# Mutating a minibinder against the TSR1 G domain

The target was the Bms1-type G domain of pre-rRNA-processing protein TSR1 homolog from Xenopus laevis.

Target sequence: PPHLVIAISLHARAVKDDLFSLVQNNEGDILHVNDQIKGLLALVCPKVKQRWCFIQANRDDLCSLLDLAKVADTLLFLLDPQEGWDSYGDYCLSCLFAQGLPSYVLAVQGMNYIPIKKRADIKKQLSKVIENRFTDAKLFQLDTEQEAAVLIRQISTQKQR

Starting binder, the first template: GRYTISASAIGSDDDDIDFGVFEVLLVLDDRETNFATPIGRLRVAVDGDDITILSLAEFPNEDVDVEELLEELSDDELIEIAREQLAEVRARRQ

Computed backbone of the complex, before any changes:
Amino acid sequence: PPHLVIAISLHARAVKDDLFSLVQNNEGDILHVNDQIKGLLALVCPKVKQRWCFIQANRDDLCSLLDLAKVADTLLFLLDPQEGWDSYGDYCLSCLFAQGLPSYVLAVQGMNYIPIKKRADIKKQLSKVIENRFTDAKLFQLDTEQEAAVLIRQISTQKQR
Amino acid sequence: GRYTISASAIGSDDDDIDFGVFEVLLVLDDRETNFATPIGRLRVAVDGDDITILSLAEFPNEDVDVEELLEELSDDELIEIAREQLAEVRARRQ
Repeated sequence: PPHLVIAISLHARAVKDDLFSLVQNNEGDILHVNDQIKGLLALVCPKVKQRWCFIQANRDDLCSLLDLAKVADTLLFLLDPQEGWDSYGDYCLSCLFAQGLPSYVLAVQGMNYIPIKKRADIKKQLSKVIENRFTDAKLFQLDTEQEAAVLIRQISTQKQR
Repeated sequence: GRYTISASAIGSDDDDIDFGVFEVLLVLDDRETNFATPIGRLRVAVDGDDITILSLAEFPNEDVDVEELLEELSDDELIEIAREQLAEVRARRQ
């Protein structure tokens, strides 16, 4: 079966409208985009002999989000560079921790809009925020094709359920 | 130090990884911030056990001088990075 990745936006600003285009450009041919299930992308990637299914969860529907997380192989948490997660995102994390997490990766969207001079400090501040909920978690940027390739490779090496 | 360089194989288009072009992303791991970012793409020609560097493309990085960091890697070190990644891919396909 395909590796199921559920993307969860932990901040209202961390909505990745082009997530599928970034993944598609790096990892292979689209098998299916289902008009009846928006936010679903199914791929075959010959390079790693992997079939993928990416679903972007609707953060406004917590019950659906939690149900998707229960069947996910990997959670992809989408974070804001300046704040990490908002109050609603923090509540979602509490619910997800309570039900138990599968494998996960943390990705930051929008670092490319931060002035270059400020990025080093922003990264340090964000790392400290992340440690409040995640011990020694690695952080990935998700703004460019090369950054998406690194992220996808990380997901492929993680243990599935 | 603060920075380490790791690698992440992109692989090749087909199942025959004993001949042709093999690609590896070079990744900068920042131990202070825990960010992992791509800094280069290494392409090598593979002919069995023989590995030859075809190119090393550098990606700009906001925090470090990528050119300076990658200059510290000799051609022999780059080939060994590619060899290690190729071996990992070959093992997974078995």

All structures here were computed, and every binding outcome was inferred from them rather than measured.

## A9->W, T33->D, N34->I and R92->W

This four-mutation variant was predicted to bind worse than the template. W9 and W92 both reached target V48, and I34 spread across target S127, I130, E131 and A137 to L139. However, T33 had rested against target K123 and K124, whereas D33 only grazed S127, and binder D15 lost its salt bridge to target K49. These losses may have outweighed the added packing.

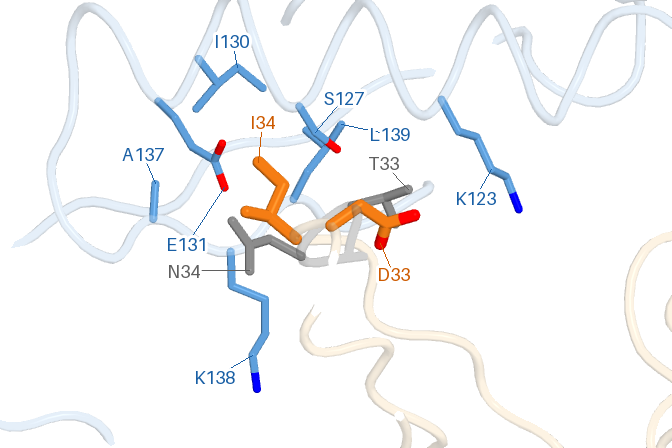
N34->I and T33->D, with old side chains in gray, new ones in orange, and target residues including K123, S127 and L139 in blue. In every panel, a dashed line is a polar contact in that particular model; the text goes by what most predictions agree on, which may be fewer bonds.

## S8->D and R92->Y

With S8->D and R92->Y, the binder scored below the template. S8 had packed against target R153, but D8 only brushed it and formed no salt bridge despite the opposite charge. Y92 replaced an arginine that had sat near the like-charged R153, and it hydrogen-bonded to target Q50, apparently without enough benefit.

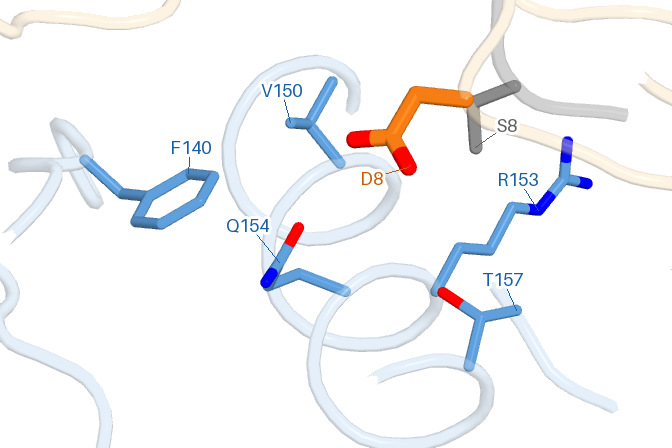
S8->D near target F140, V150 and R153.

## V24->I, A36->Q, F59->V and R93->L

Together these mutations scored about level with the template, which was kept. Like the alanine, Q36 lay against target K138 and F140 and made a backbone hydrogen bond with L139. V59 still met target Q146, position 24 stayed out of steady contact, and L93 gave up both the packing and the charge repulsion at target K49.

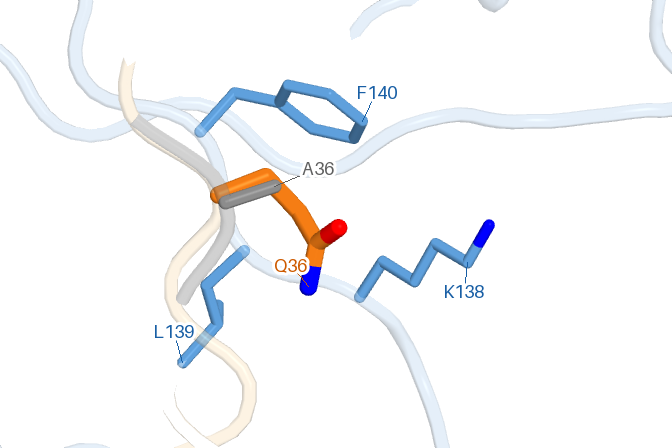
A36->Q beside target K138, L139 and F140.

## F35->T

The single mutation F35->T was predicted to bind far more weakly. From the binder's third strand, the phenylalanine had reached target V108, M111, K123, L139 and Q141, while threonine retained only L139. A small polar side chain probably could not fill this largely hydrophobic site.

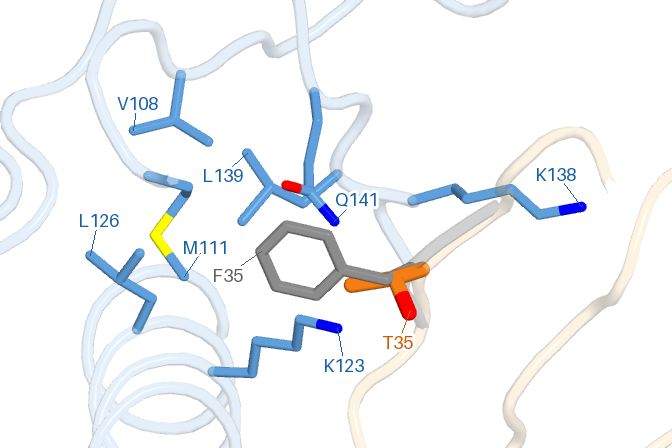
F35->T with target V108, M111, K123, L139 and Q141.

## F35->D

Aspartate at the same position scored far below the template, and the binder could not be placed reliably on the target. Burying a carboxylate among nonpolar groups is costly, so this result, like the threonine one, suggested that the site needed the hydrophobic ring.

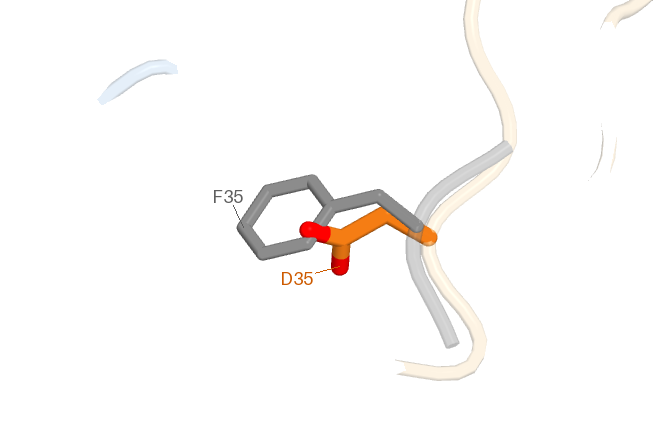
F35->D, with the old binder overlaid on the new pose and no target residue near enough to draw.

## T33->E and F35->T

Pairing T33->E with F35->T gave a variant predicted to bind far worse, with no dependable binding mode. Glutamate might in principle have paired with target K123 or K124, the neighbors of binder T33, but it did not make up for the missing phenylalanine.

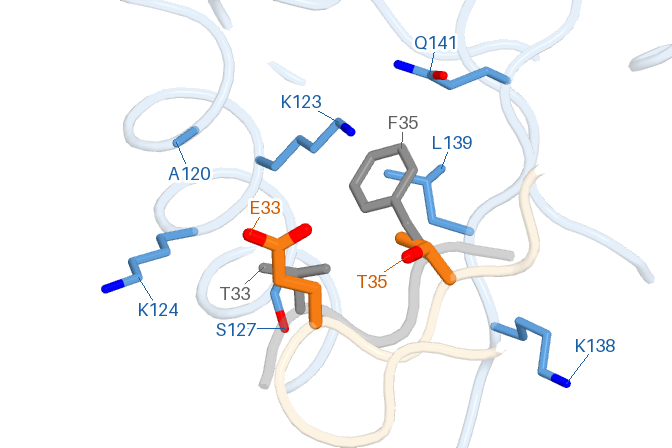
F35->T and T33->E with target K123, K124, S127 and L139.

## A9->E and A36->D

These two acidic mutations scored far below the template. Both formed salt bridges, E9 with target R153 and D36 with target K138, and the backbone bond to L139 survived. Meanwhile binder S8, I10 and T33 lost packing against target R153, K47 and K124, respectively. Stripping water from an aspartate beside target F140 may also have been costly, though neither mutation was tested alone.

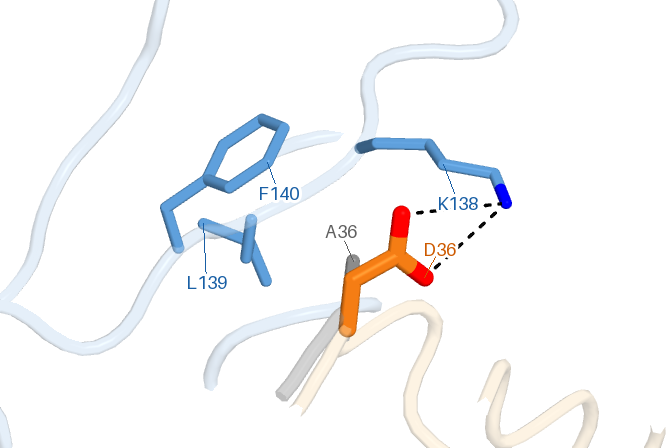
A36->D next to target K138, L139 and F140.

## D15->E and A36->Y

The variant carrying D15->E and A36->Y was predicted to bind about as well as the template and was not adopted. E15 preserved the salt bridge to target K49, and Y36 met the same target residues as alanine had. Position 36 thus appeared to have room for a large uncharged side chain.

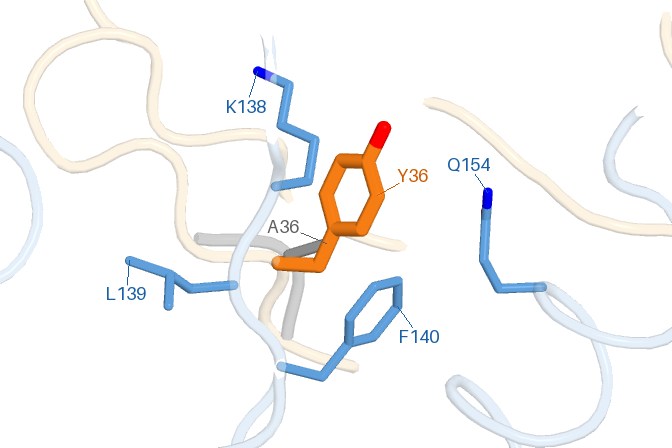
A36->Y with target K138, L139, F140 and Q154.

## R2->T, A9->W, N34->W and P38->R

This set was predicted to bind far more weakly, and its placement was too uncertain for new contacts to be read. In the template, P38 had nestled against target Q146, E147 and V150, and N34 had paired its backbone with target L139. Disturbing that binder strand was a plausible cause, but the mutations could not be separated.

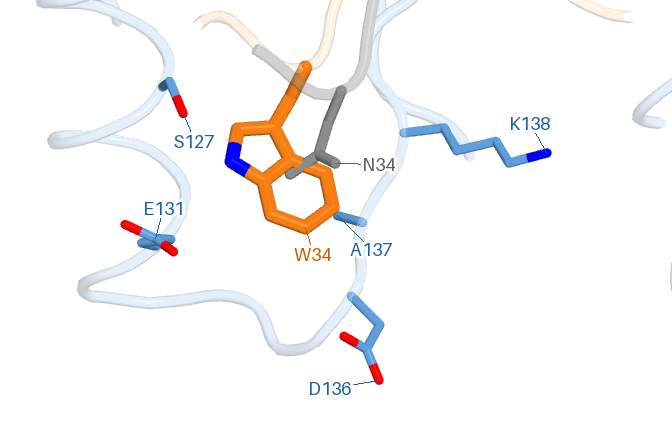
N34->W near target S127, E131, A137 and K138.

## S8->A and I10->V

Trimming these two side chains left predicted binding essentially unchanged, and the template stayed. A8 packed against target R153 as serine had, suggesting that the hydroxyl was dispensable. V10 only skimmed target K47, where isoleucine had made firmer contact.

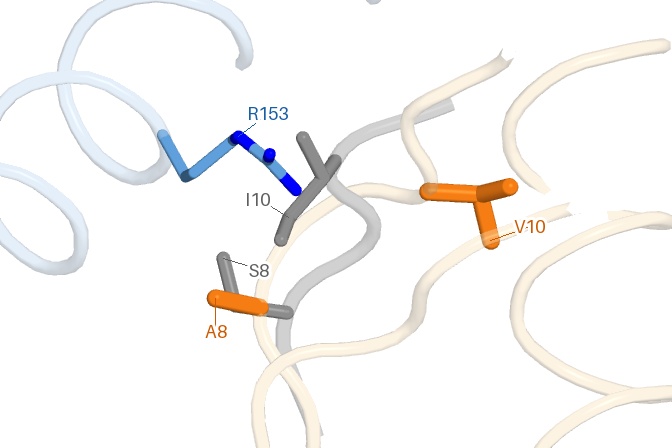
I10->V and S8->A near target R153, with the old binder overlaid on the new pose.

## A9->Y and T33->L

The combination of A9->Y and T33->L scored far below the template and yielded no trustworthy complex. A9 had only grazed target R153, while T33 had contacted target K123, K124 and S127. Either larger side chain might have upset the fit, and the contacts could not say which.

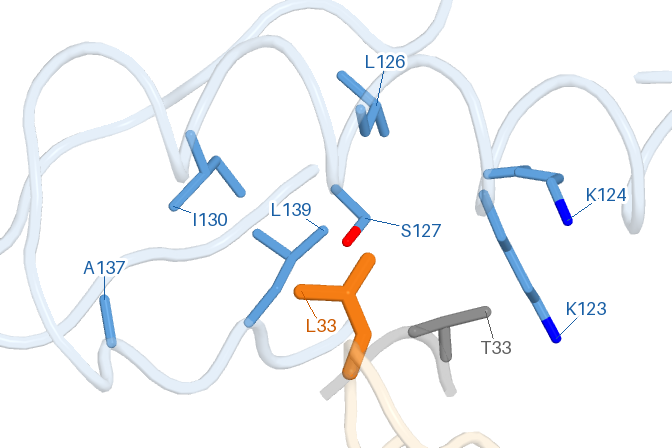
T33->L among target K123, K124, S127 and L139.

## S12->W, D29->Q, T33->E and F35->W

With these four mutations, the binder was predicted to bind far worse, and its position on the target was uncertain. D29->Q removed the charge that had paired with target K138, and tryptophan may have been too large for the site that held binder F35. With T33 and S12 also changed, both explanations remained tentative.

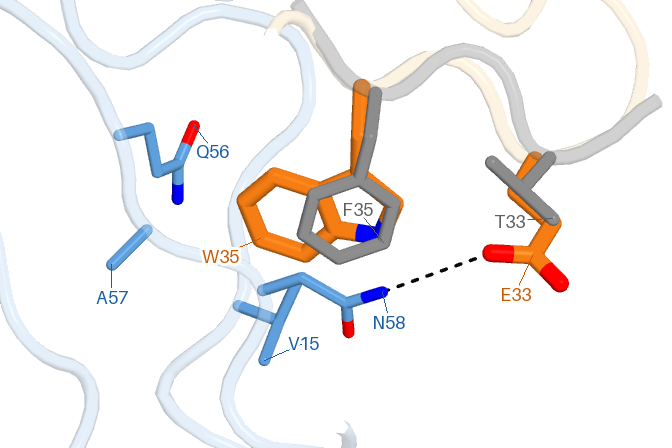
F35->W and T33->E near target V15, Q56, A57 and N58, with the old binder overlaid on the new pose.

## R93->E

The charge reversal R93->E scored slightly above the template and was carried forward. At the end of the binder's second helix, R93 had pressed against the similarly charged target K49. E93 made no lasting target contact, so the small gain more likely reflected reduced repulsion than a new bond at this position. Elsewhere, binder R41 gained a salt bridge to target E27, and binder D15 lost its bridge to K49.

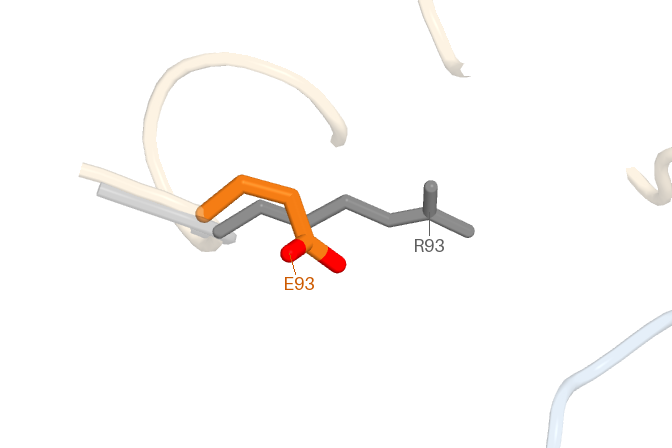
R93->E, with the old binder overlaid on the new pose and no target residue within drawing distance.

## I10->V and L25->I

Added to the E93 template, I10->V and L25->I were predicted to bind more tightly, and both were kept. The contacts explained little: I25 met target A149, V150 and R153 just as leucine had, and position 10 remained marginal, although binder S8 gained a hydrogen bond to R153. I10->V had made no difference alongside S8->A, which hinted at a role for isoleucine, whose beta-branched shape suits a strand. L25->I was not tested alone, however.

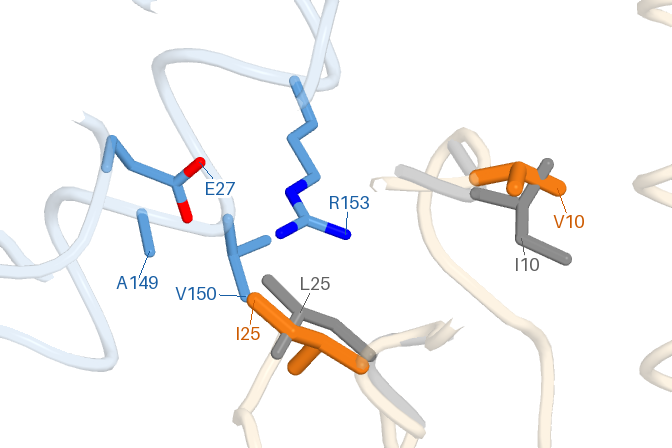
L25->I and I10->V with target E27, A149, V150 and R153.

## A7->G, A36->M, R92->L and E93->R

This variant scored above the template and replaced it. R92 had only brushed target T157, whereas L92 settled against target Q50 and S156 and hydrogen-bonded to Q50 through its backbone. M36 kept the alanine's contacts with target K138, L139 and F140, and position 7 stayed off the interface.

E93->R undid the earlier reversal, bringing back the like charge near target K49 but adding a hydrogen bond to the backbone of target K47. Better seating of the helix end may have helped, though no single mutation could be credited.

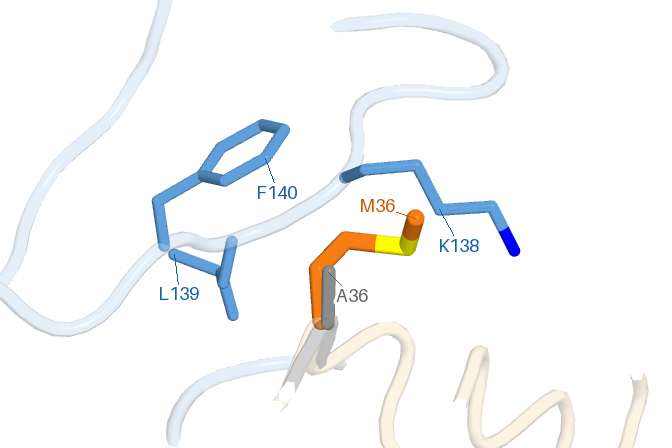
A36->M against target K138, L139 and F140.

## S8->A, S12->L, A45->S and E77->D

These mutations scored on a par with the new template and were not retained. A8 added packing against target R153 and L12 against target V48, while positions 45 and 77 remained out of steady contact. Binder V89 lost contact with target V48, and binder L92 with target S156, so gains and losses may have cancelled.

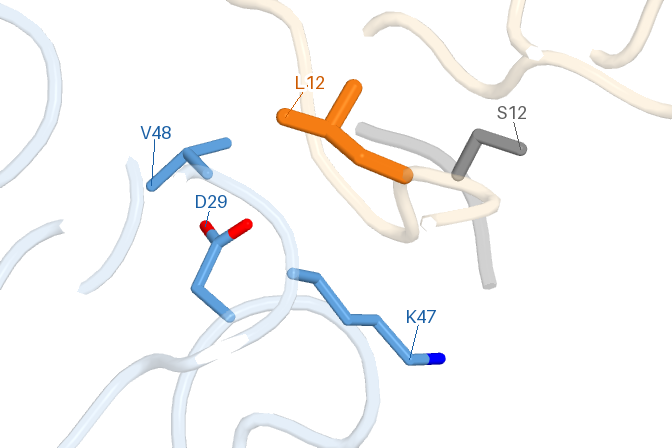
S12->L near target D29, K47 and V48.

## I5->V

The I5->V variant was predicted to bind worse, though with some doubt, and was set aside. Neither residue touched the target steadily, yet binder E62 lost its salt bridge to target R119, and binder E88 and L92 lost some packing. Any effect was presumably indirect, through the binder's own fold.

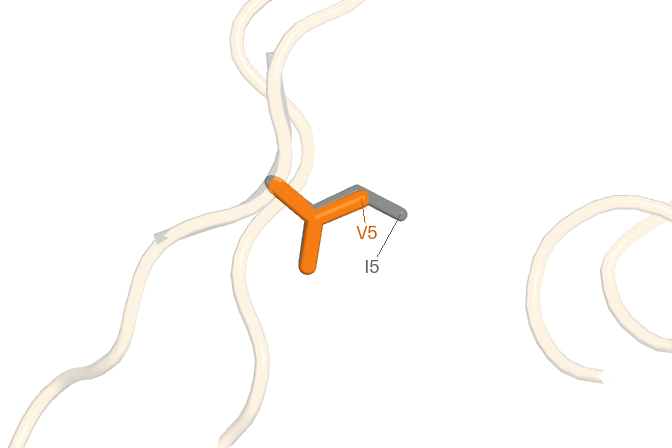
I5->V, with no target residue close enough to show.

## V10->W, D13->Y, N34->Y and R93->I

This group of mutations scored far below the template and left the binding mode unresolved. It removed the D13 salt bridge and the R93 hydrogen bond, both to target K47, as well as the N34 side chain that had hydrogen-bonded to target S127. Lost polar contacts, added bulk or both could have been responsible.

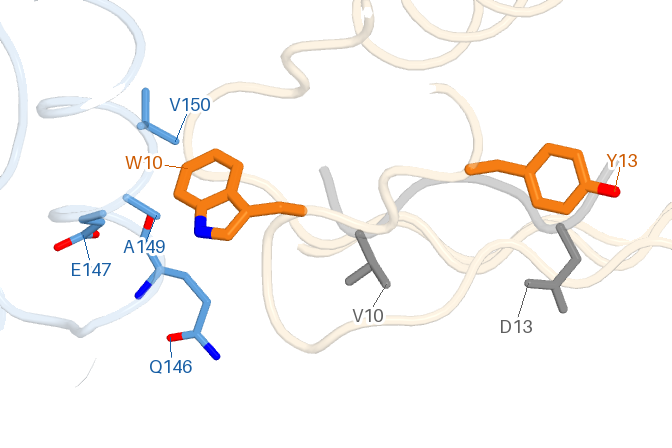
V10->W and D13->Y near target Q146, E147, A149 and V150, with the old binder overlaid on the new pose.

## The resulting design and what the target favored

The best design carried A7->G, I10->V, L25->I, A36->M and R92->L, with position 93 back at arginine. It was predicted to bind far better than the start, and its interface was modelled with confidence.

Final sequence: GRYTISGSAVGSDDDDIDFGVFEVILVLDDRETNFMTPIGRLRVAVDGDDITILSLAEFPNEDVDVEELLEELSDDELIEIAREQLAEVRALRQ

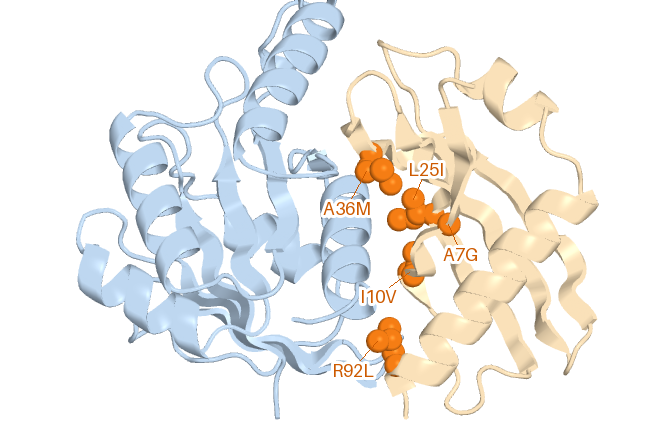
The whole final complex, with the target in pale blue, the binder in pale orange and side chains that differ from the start as orange spheres.

The predictions favored a binder strand that paired with target L139 through the backbones of positions 34 and 36, with phenylalanine between them. F35 was the clearest requirement, since threonine or aspartate alone caused a large predicted loss. Position 36, beside target K138 and F140, accepted uncharged residues from alanine to tyrosine, while aspartate appeared only in a much lower-scoring variant. Every variant that replaced T33, N34 or P38 scored lower, always with other mutations present, so keeping them was the cautious choice.

Around that strand, the favored design covered target V150 with nonpolar I25, V27 and P38, and placed L92 against target Q50 and S156. Its acidic D13, D29, E32, E62 and D63 paired with target lysines and R119. Extra salt bridges did not guarantee tighter predicted binding, and no variant with a large aromatic residue at binder position 9, 10, 12 or 34 matched its template. The predictions instead favored modest, mostly aliphatic changes around an intact F35 anchor.